The target is a thiamine-binding protein domain-containing protein from Synergistales, possibly just one domain of it: MPVRPSGCRRKRVKQGRREEKIPERERGIPVCSLEKTMTCELSFLPIQAEDYSSEVKKVLSMIKNSGLEHIVGDMSTTVRGDPQTVWSLVEAIYDSMFTQCRFVLDIRVSNVCGCN

The starting binder is a 125-residue nanobody: DVQLVESGGGLVNPGGSLRLSCAASGRSVSTLNTGWFRQAPGKEREFVVAITRTGIITDAVSLEGRFTISRDNAKNTVYLQINSLRPEDTAVYYCASDLRKSALGLRDPDSYDYWGQGTLVTVSS

In silico complex, binder last:
């Protein structure tokens, strides 16, 4: 667990009593990966489309072919990886779908990666 | 300062396959957005497929997935695999690249600063 990325704060701070710990004077801070990671929740929401199944399939295909770690849910898809790649995916989805249908693309991004 | 050289074009039968190459020099293909375009006689250049510098792929929906882009960083080369060739695919195929860090506008030829000379693909009837 490398150094925590910027903004990894939920703070929580688990007291040393929760698990076996080295003496308090010698405290190690959990370390996140040295490489930045971004988590992004994507929802592609077509508006007033007569038949939008092909558009949704196209967006899902782009996500699946991105090489990013992903979890497809009922309402959204979560991707995780290098921030530049995540942003490029968002941009490519927008650009590719711009002429295909009207839509809302909801994005929620976070630097929370399971570190403190 | 980026040079692109396409190769691999030729005459093929309908239903066949062809792999085009775009060899880059001057910069690593991992730092470039790279796209393939084609131009049939008497028509405007048409977007086929692109890959961003970070590896995100976008293609023209109308081509039904018959065109696959890939990248080999060690050879500094981008490939276009064309499958199930049809006479309508007859065109000059161009490789193009740009240095932007954005994936917006990859379908627009005007977004690309560097172009290859083109390679002719002819699909016999």
């Amino acid at each position: 667990m490398p150094v925590r990325p910027s903004g990894c704060r939920r703070k929580r701070v688990k007291q040393g009593r929760r698990e076996e710990k080295i003496p308090e004077r010698e405290r190690g801070i959990p370390v996140c990966s040295l490489e930045k990671t971004m988590t992004c929740e994507l929802s592609f929401l077509p508006i007033q489309a007569e038949d939008y199944s092909s558009e949704v399939k196209k967006v899902l295909s782009m996500i699946k072919n991105s090489g990013l770690e992903h979890i497809v849910g009922d309402m959204s898809t979560t991707v995780r990886g290098d921030p530049q790649t995540v942003w490029s995916l968002v941009e490519a989805i927008y650009d590719s779908m711009f002429t295909q249908c009207r839509f809302v693309l909801d994005i929620r991004v976070s630097n929370v990666c399971g570190c403190n | 300062d980026v040079q692109l050289v396409e190769s691999g074009g030729g005459l093929v039968n309908p239903g066949g396959s062809l792999r085009l190459s775009c060899a880059a020099s001057g910069r690593s293909v991992s730092t470039l957005n790279t796209g393939w375009f084609r131009q049939a006689p008497g028509k405007e250049r048409e977007f086929v497929v692109a890959i961003t510098r970070t590896g995100i792929i976008t293609d023209a929906v109308s081509l039904e997935g018959r065109f696959t882009i890939s990248r080999d960083n060690a050879k500094n080369t981008v490939y276009l695999q064309i499958n199930s060739l049809r006479p309508e695919d007859t065109a000059v195929y161009y490789c193009a690249s740009d240095l932007r860090k954005s994936a917006l506008g990859l379908r627009d030829p005007d977004s690309y600063d560097y172009w290859g000379q083109g390679t002719l693909v002819t699909v016999s009837s």

The site is helical, with the target's Lys58, Met62, Asn65 and Ser66 in one stretch and residues from Gln84 to Gln100 in another. The nanobody meets it mainly through CDR2 and CDR3. Numbering runs sequentially along each chain and follows no antibody scheme. Every structure and binding effect here is computed, so treat it as a plausible estimate and not a measurement. Each variant is built on, and compared with, the best design so far, which I call the working design.

T52A/T54N/R107Y/D108K is a poorer predicted binder than the start. In the starting CDR2, Thr54 rests against the target's Gln84 and Thr85 and hydrogen bonds to its Ser88, while the other edited residues make little or no contact. The variant cannot be placed reliably on the target, so the responsible edit is unclear.

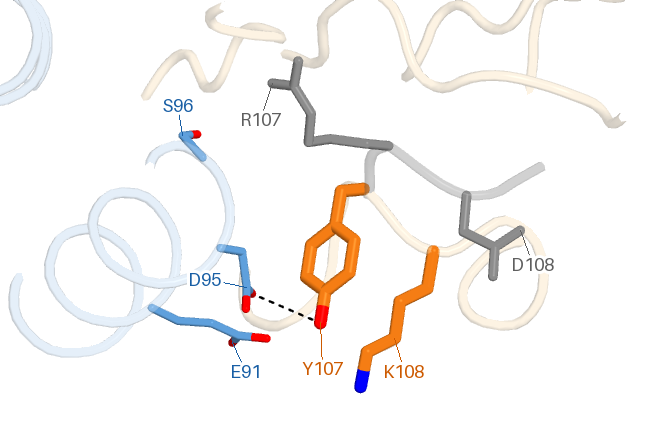
R107Y and D108K near the target's Glu91, Asp95 and Ser96, with old side chains in gray, new ones in orange and target residues in blue. Here and below, any dashes link polar atoms that lie close in one sampled model; only those that persist from model to model count as bonds in the text.

S102A/L104M/G105S/L106F, all in CDR3, is predicted to diminish binding. Originally, Ser102 hydrogen bonds to the target's Glu91, Leu104 lies against that same glutamate, and the Gly105 backbone bonds to the target's Asp95, which Leu106 only grazes. No dependable binding geometry emerges. Alanine lacks the bonding hydroxyl, and replacing glycine may restrict the loop's shape.

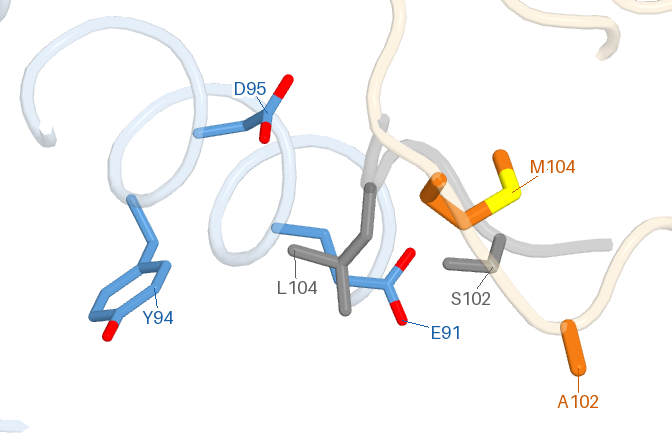
L104M and S102A overlaid on the earlier pose, beside the target's Glu91, Tyr94 and Asp95.

L104F/R107E is predicted to boost binding and becomes the working design. Where Leu104 meets only the target's Glu91, the broader Phe104 ring also covers its Asp95. Arg107 skims the target's Asp95 and Ser96, whereas Glu107 skims only the serine. In CDR2, Asp59 gains a backbone hydrogen bond to the target's Lys58. Wider packing by the ring is a plausible explanation, though the two edits are not separated.

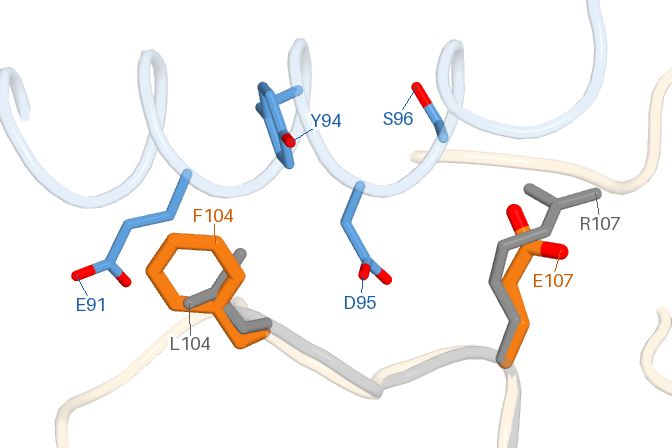
L104F and R107E with the target's Glu91, Tyr94, Asp95 and Ser96.

I56T/I57T/A103G/G105D is predicted to be very damaging. In the working design, Ile56 of CDR2 nestles among the target's Ser66, Thr85, Ser88 and Leu89, while Ala103 of CDR3 sits against the target's Ser88, Glu91 and Ala92. The variant's placement is uncertain, but both residues lose nonpolar surface, and Asp105 would bring a negative charge close to the target's Asp95.

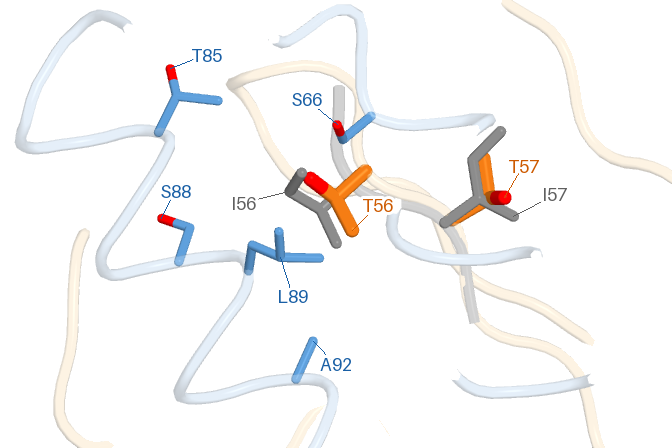
I56T and I57T superimposed on the earlier pose, with the target's Ser66, Thr85, Ser88 and Leu89.

I56L/K101Y/S102H/A103H gives a much poorer predicted binder. Lys101 is peripheral, but the other edits alter the Ile56 packing, the Ser102 bond to the target's Glu91 and the close fit of Ala103. With no trustworthy complex to inspect, I can only infer that histidine is too large for the alanine's space, or that leucine branches in an unsuitable place.

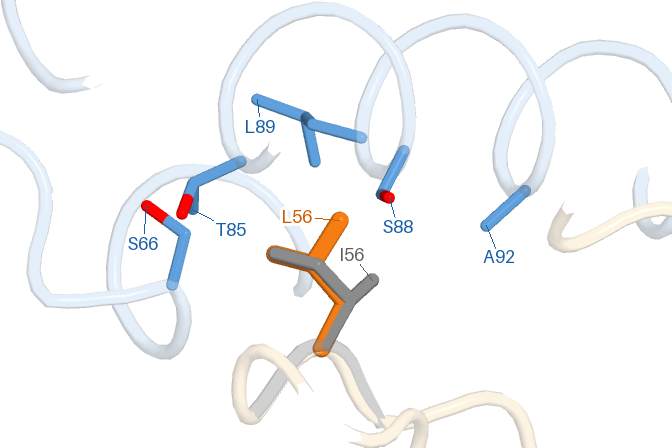
I56L laid onto the earlier pose among the target's Ser66, Thr85, Ser88 and Leu89.

G55I/A103N/F104A/G105T is predicted to diminish binding sharply. Gly55 in CDR2 only brushes the target's Asn65, but binder residues 103 to 105 supply packing and backbone hydrogen bonds along the target's Glu91 and Asp95. The variant finds no convincing position. Removing the ring while enlarging both of its small neighbours probably spoils the loop's fit against the helix.

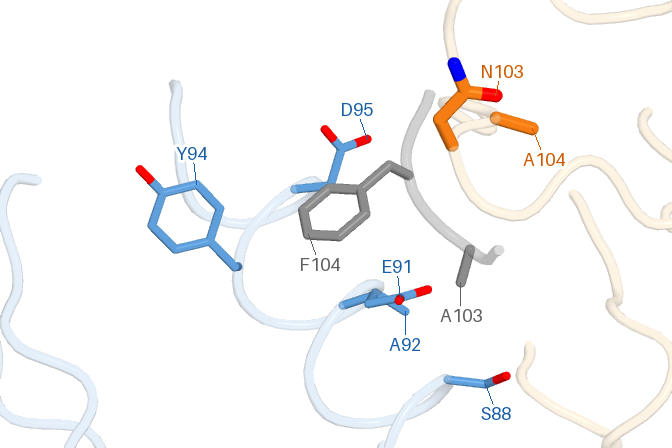
A103N and F104A on the earlier pose, facing the target's Ser88, Glu91, Ala92 and Asp95.

The pair D59E/A103L is predicted to be highly damaging. Asp59 holds the target's Lys58 through a salt bridge and a backbone hydrogen bond, and Ala103 lies close enough to bond through its backbone to the target's Glu91. The new contacts cannot be assigned. Glutamate keeps the charge but adds length, and leucine could push CDR3 off the helix, so either may contribute.

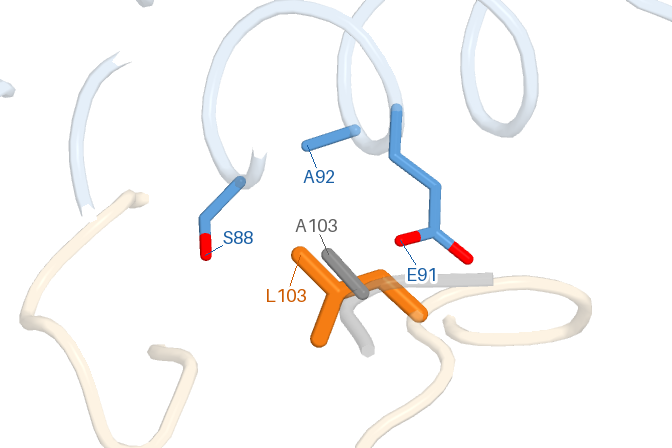
A103L beside the target's Ser88, Glu91 and Ala92.

With R53Y/I56Y/E107P, the nanobody is a far poorer predicted binder. The edits replace Arg53, which hydrogen bonds to the target's Gln84, along with the well-packed Ile56 and the marginal Glu107. No reliable arrangement results. Tyrosine may overfill the isoleucine's niche, and proline could constrain the CDR3 backbone.

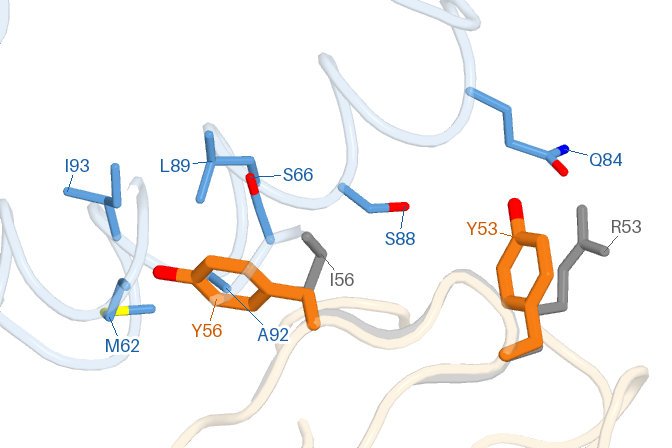
I56Y and R53Y overlaid on the earlier pose, with target residues including Met62, Ser66, Gln84 and Leu89.

T58I/D59Y/D98N/P109E is predicted to be advantageous, and all four edits carry forward. The binder's Thr58 only skirts the target's Lys58, Met62 and Ser96, whereas Ile58 settles against its Ala92, a natural nonpolar partner. Tyr59 gives up the salt bridge to the target's Lys58 but keeps the backbone bond. In CDR3, positions 98 and 109 make no lasting contact before or after, Glu107 gains a hydrogen bond to the target's Ser96, and Ala103 loses its packing against the target's Glu91. The new contacts may outweigh the losses, but no edit is isolated.

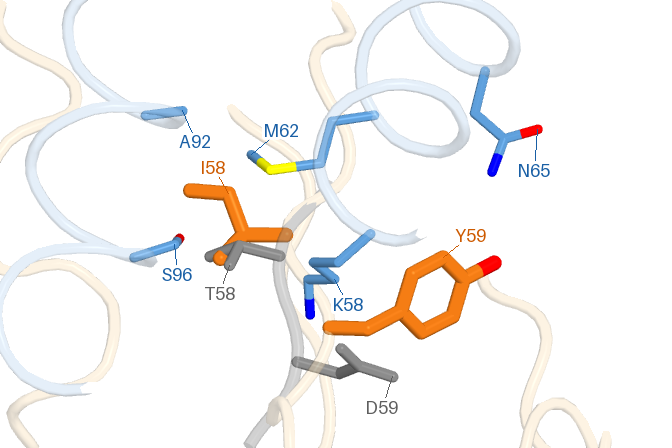
T58I and D59Y with the target's Lys58, Met62, Asn65, Ala92 and Ser96.

R53W/Y59D/S111T is a better predicted binder and takes over as the working design. Restoring Asp59 recovers the salt bridge to the target's Lys58, now with Ile58 alongside it in the binder. Trp53 trades arginine's hydrogen bond to the target's Gln84 for packing against that residue, and Ala103 again leans on the target's Glu91. Position 111 in CDR3 stays off the interface. Both the charge pair and the broad indole surface could help.

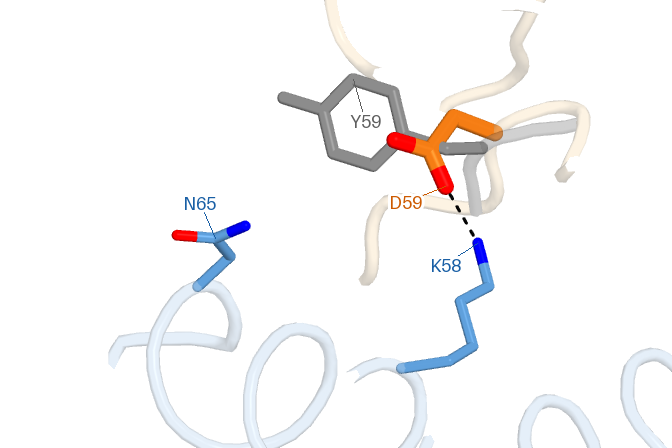
Y59D near the target's Lys58 and Asn65.

T31S/W53R/T54N/F104L is predicted to diminish binding. Arg53 makes no steady contact where tryptophan met the target's Gln84. Asn54 also stops packing there, though it retains the target's Thr85 and Ser88. Leu104 touches the same residues as phenylalanine, and position 31 in CDR1 remains out of contact. The unedited Ile56 and Ala103 both lose some packing, which suggests a looser fit across both loops.

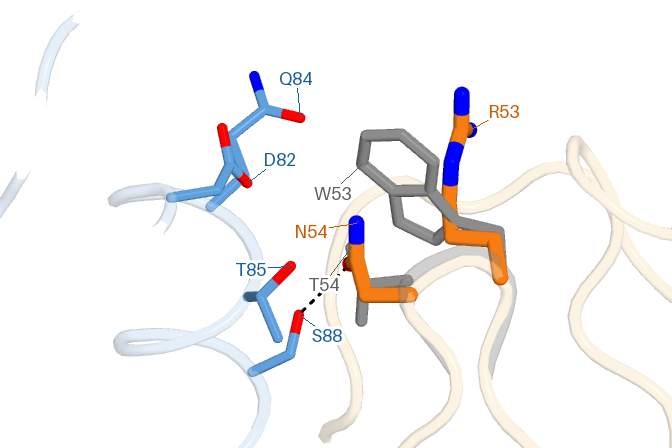
T54N and W53R with the target's Asp82, Gln84, Thr85 and Ser88.

I56F/D59Q yields a poorer predicted binder. The nanobody docks differently: Phe56 leaves the isoleucine's niche around the target's Ser66 and Leu89 to lie against its Met62, Ser96 and Gln100. Neutral Gln59 keeps neither of aspartate's links to the target's Lys58. The ring may simply be too bulky for the original spot.

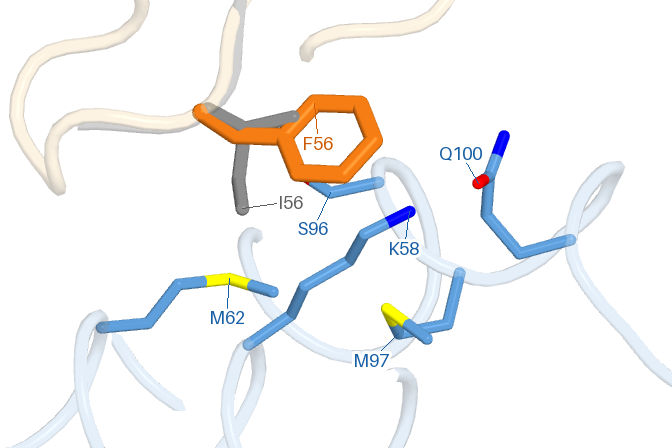
I56F near the target's Met62, Ser96 and Gln100, with the old binder laid onto the new pose.

I56F/F104L is predicted to be severely damaging. The binder again shifts, taking Phe56 to the target's Met62, Ser96 and Gln100. Leu104 meets the target's Asp95 and Phe98, where Phe104 covered its Glu91 and Asp95. Since the same relocation occurs with Asp59 unedited, the shared I56F is its likely cause.

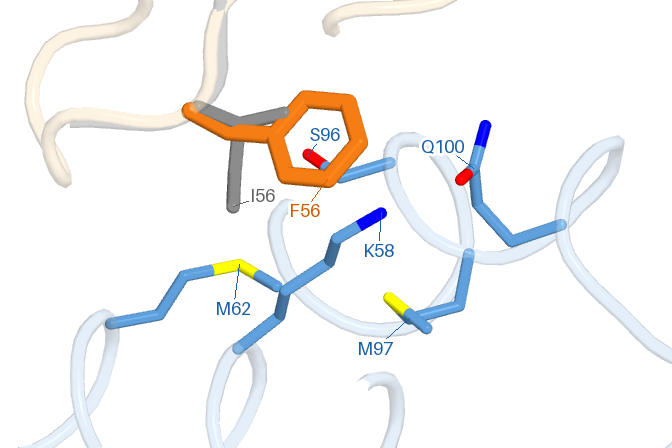
I56F with the target's Lys58, Met62, Ser96 and Gln100, the old binder superimposed on the new pose.

I56V/I57L/S102N/E107Y is predicted to diminish binding greatly. Ile57 and Glu107 make only glancing contact in the working design, while Ile56 fills its niche and Ser102 bonds to the target's Glu91. The modelled complex is too uncertain to read. Valine might underfill the niche, and asparagine might misplace the hydrogen bond donor.

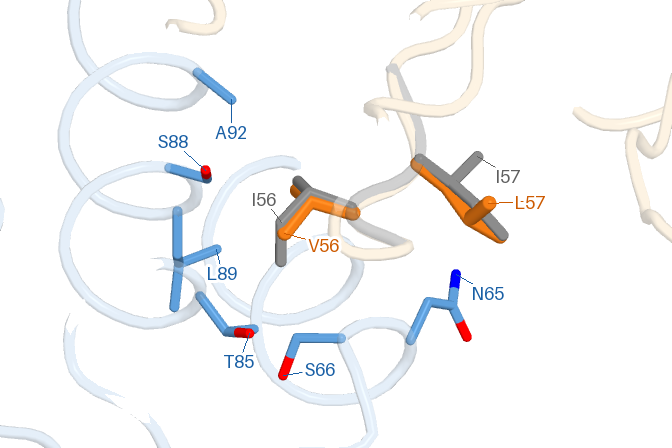
I56V and I57L on the earlier pose, beside the target's Asn65, Ser66, Thr85 and Leu89.

T52I/G55H/I56L/I58L, confined to CDR2, makes a much poorer predicted binder. It enlarges Thr52 and Gly55, which lightly touch the target, and reshapes the isoleucines that meet the target's Leu89 and Ala92. No clear docking emerges. Leucine is about as hydrophobic as isoleucine, so shape or crowding is the likelier problem.

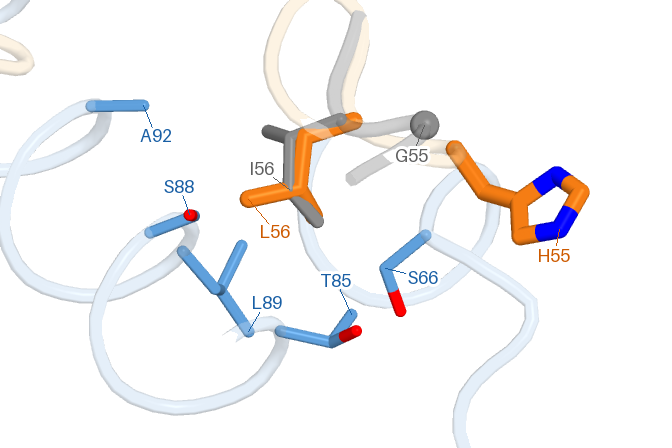
I56L and G55H overlaid on the earlier pose, with the target's Ser66, Thr85, Ser88, Leu89 and Ala92.

T54N/S102T/D108K/D110E is predicted to boost binding, and the set is kept. Like threonine, Asn54 contacts the target's Thr85 and hydrogen bonds to its Ser88, but it exchanges some packing for a hydrogen bond to the backbone of the target's Gln84. Thr102 keeps a hydroxyl and the bond to the target's Glu91, while CDR3 positions 108 and 110 stay clear of the target. The added bond may help, but T54N also appears in two poorer predicted binders, so any benefit seems to depend on the accompanying residues.

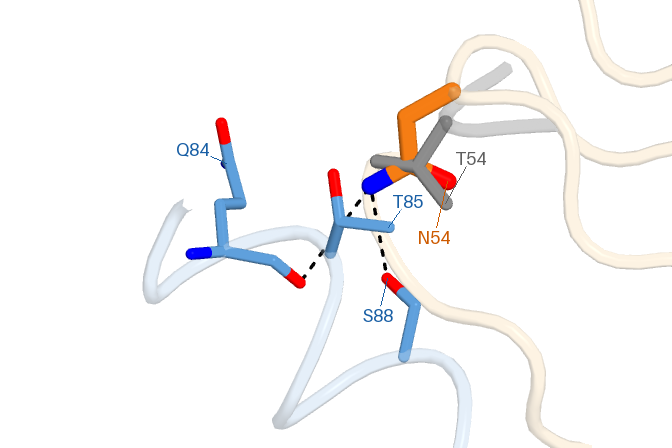
T54N with the target's Gln84, Thr85 and Ser88.

I56S/D59E is predicted to be strongly damaging. Serine removes most of the nonpolar side chain that Ile56 sets against the target's Leu89 and its neighbours. Glutamate lengthens Asp59, which in this working design holds the target's Lys58 by the backbone bond alone. The variant has no credible placement. Lost packing is my main suspicion, although D59E is never tested by itself.

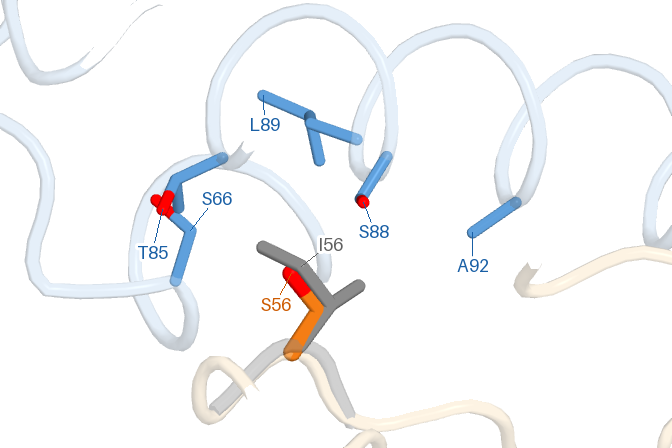
I56S laid onto the earlier pose among the target's Ser66, Thr85, Ser88 and Leu89.

N54S/I58T/F104L is a far poorer predicted binder. The shorter Ser54 keeps the target's Thr85 and Ser88 but loses the bond to its Gln84 backbone, and Thr58 gives up the packing against the target's Ala92. Leu104 retains phenylalanine's partners. Glu107 loses its bond to the target's Ser96 and sits near the like-charged Asp95. Together these changes apparently outweigh the salt bridge that the binder's Asp59 regains.

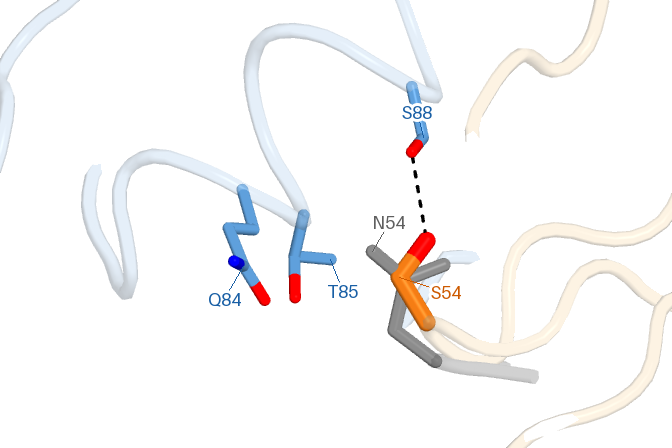
N54S beside the target's Gln84, Thr85 and Ser88.

The best design overall is the one produced by T54N/S102T/D108K/D110E. It is a far better predicted binder than the start, although its modelled interface is only moderately confident. Relative to the start, it carries R53W/T54N/T58I/D98N/S102T/L104F/R107E/D108K/P109E/D110E/S111T.

Its sequence is: DVQLVESGGGLVNPGGSLRLSCAASGRSVSTLNTGWFRQAPGKEREFVVAITWNGIIIDAVSLEGRFTISRDNAKNTVYLQINSLRPEDTAVYYCASNLRKTAFGLEKEETYDYWGQGTLVTVSS

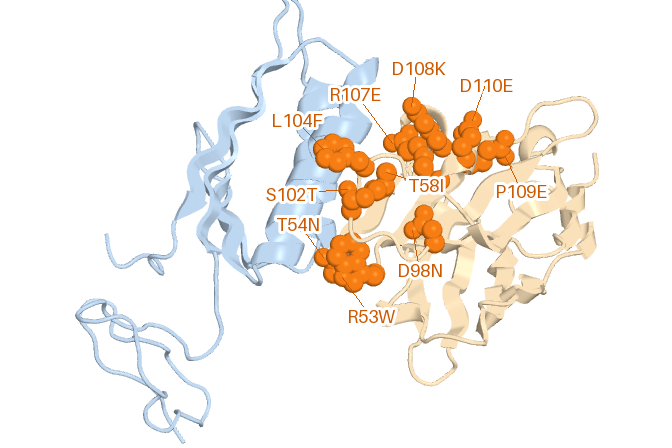
The whole final complex, with the target in pale blue, the binder in pale orange and side chains that differ from the start as orange spheres.

For this target, the predictions favor closely fitted nonpolar side chains flanked by hydrogen bonds. In CDR2, that means Ile56 among the target's Ser66, Thr85, Ser88 and Leu89, and Ile58 against its Ala92. Trp53 and Asn54 suit the patch around the target's Gln84. Asp59 pairs well with the target's Lys58, although its backbone bond is more consistent across the improved designs than its salt bridge. Framework Val61 touches the target's Gln100 but is never varied.

In CDR3, they favor a small hydroxyl side chain at 102 for the target's Glu91, followed by Ala103, Phe104 and Gly105: a ring spanning the target's Glu91 and Asp95, between two small residues whose backbones bond to those acids. Glu107 can bond to the target's Ser96 but risks repulsion from its Asp95.

The main things to avoid are replacing Ile56, even conservatively, and changing Ala103 or Gly105. Every variant that does so is a poorer predicted binder, though each carries other edits too, so the warning rests on a repeated pattern and not on isolated tests.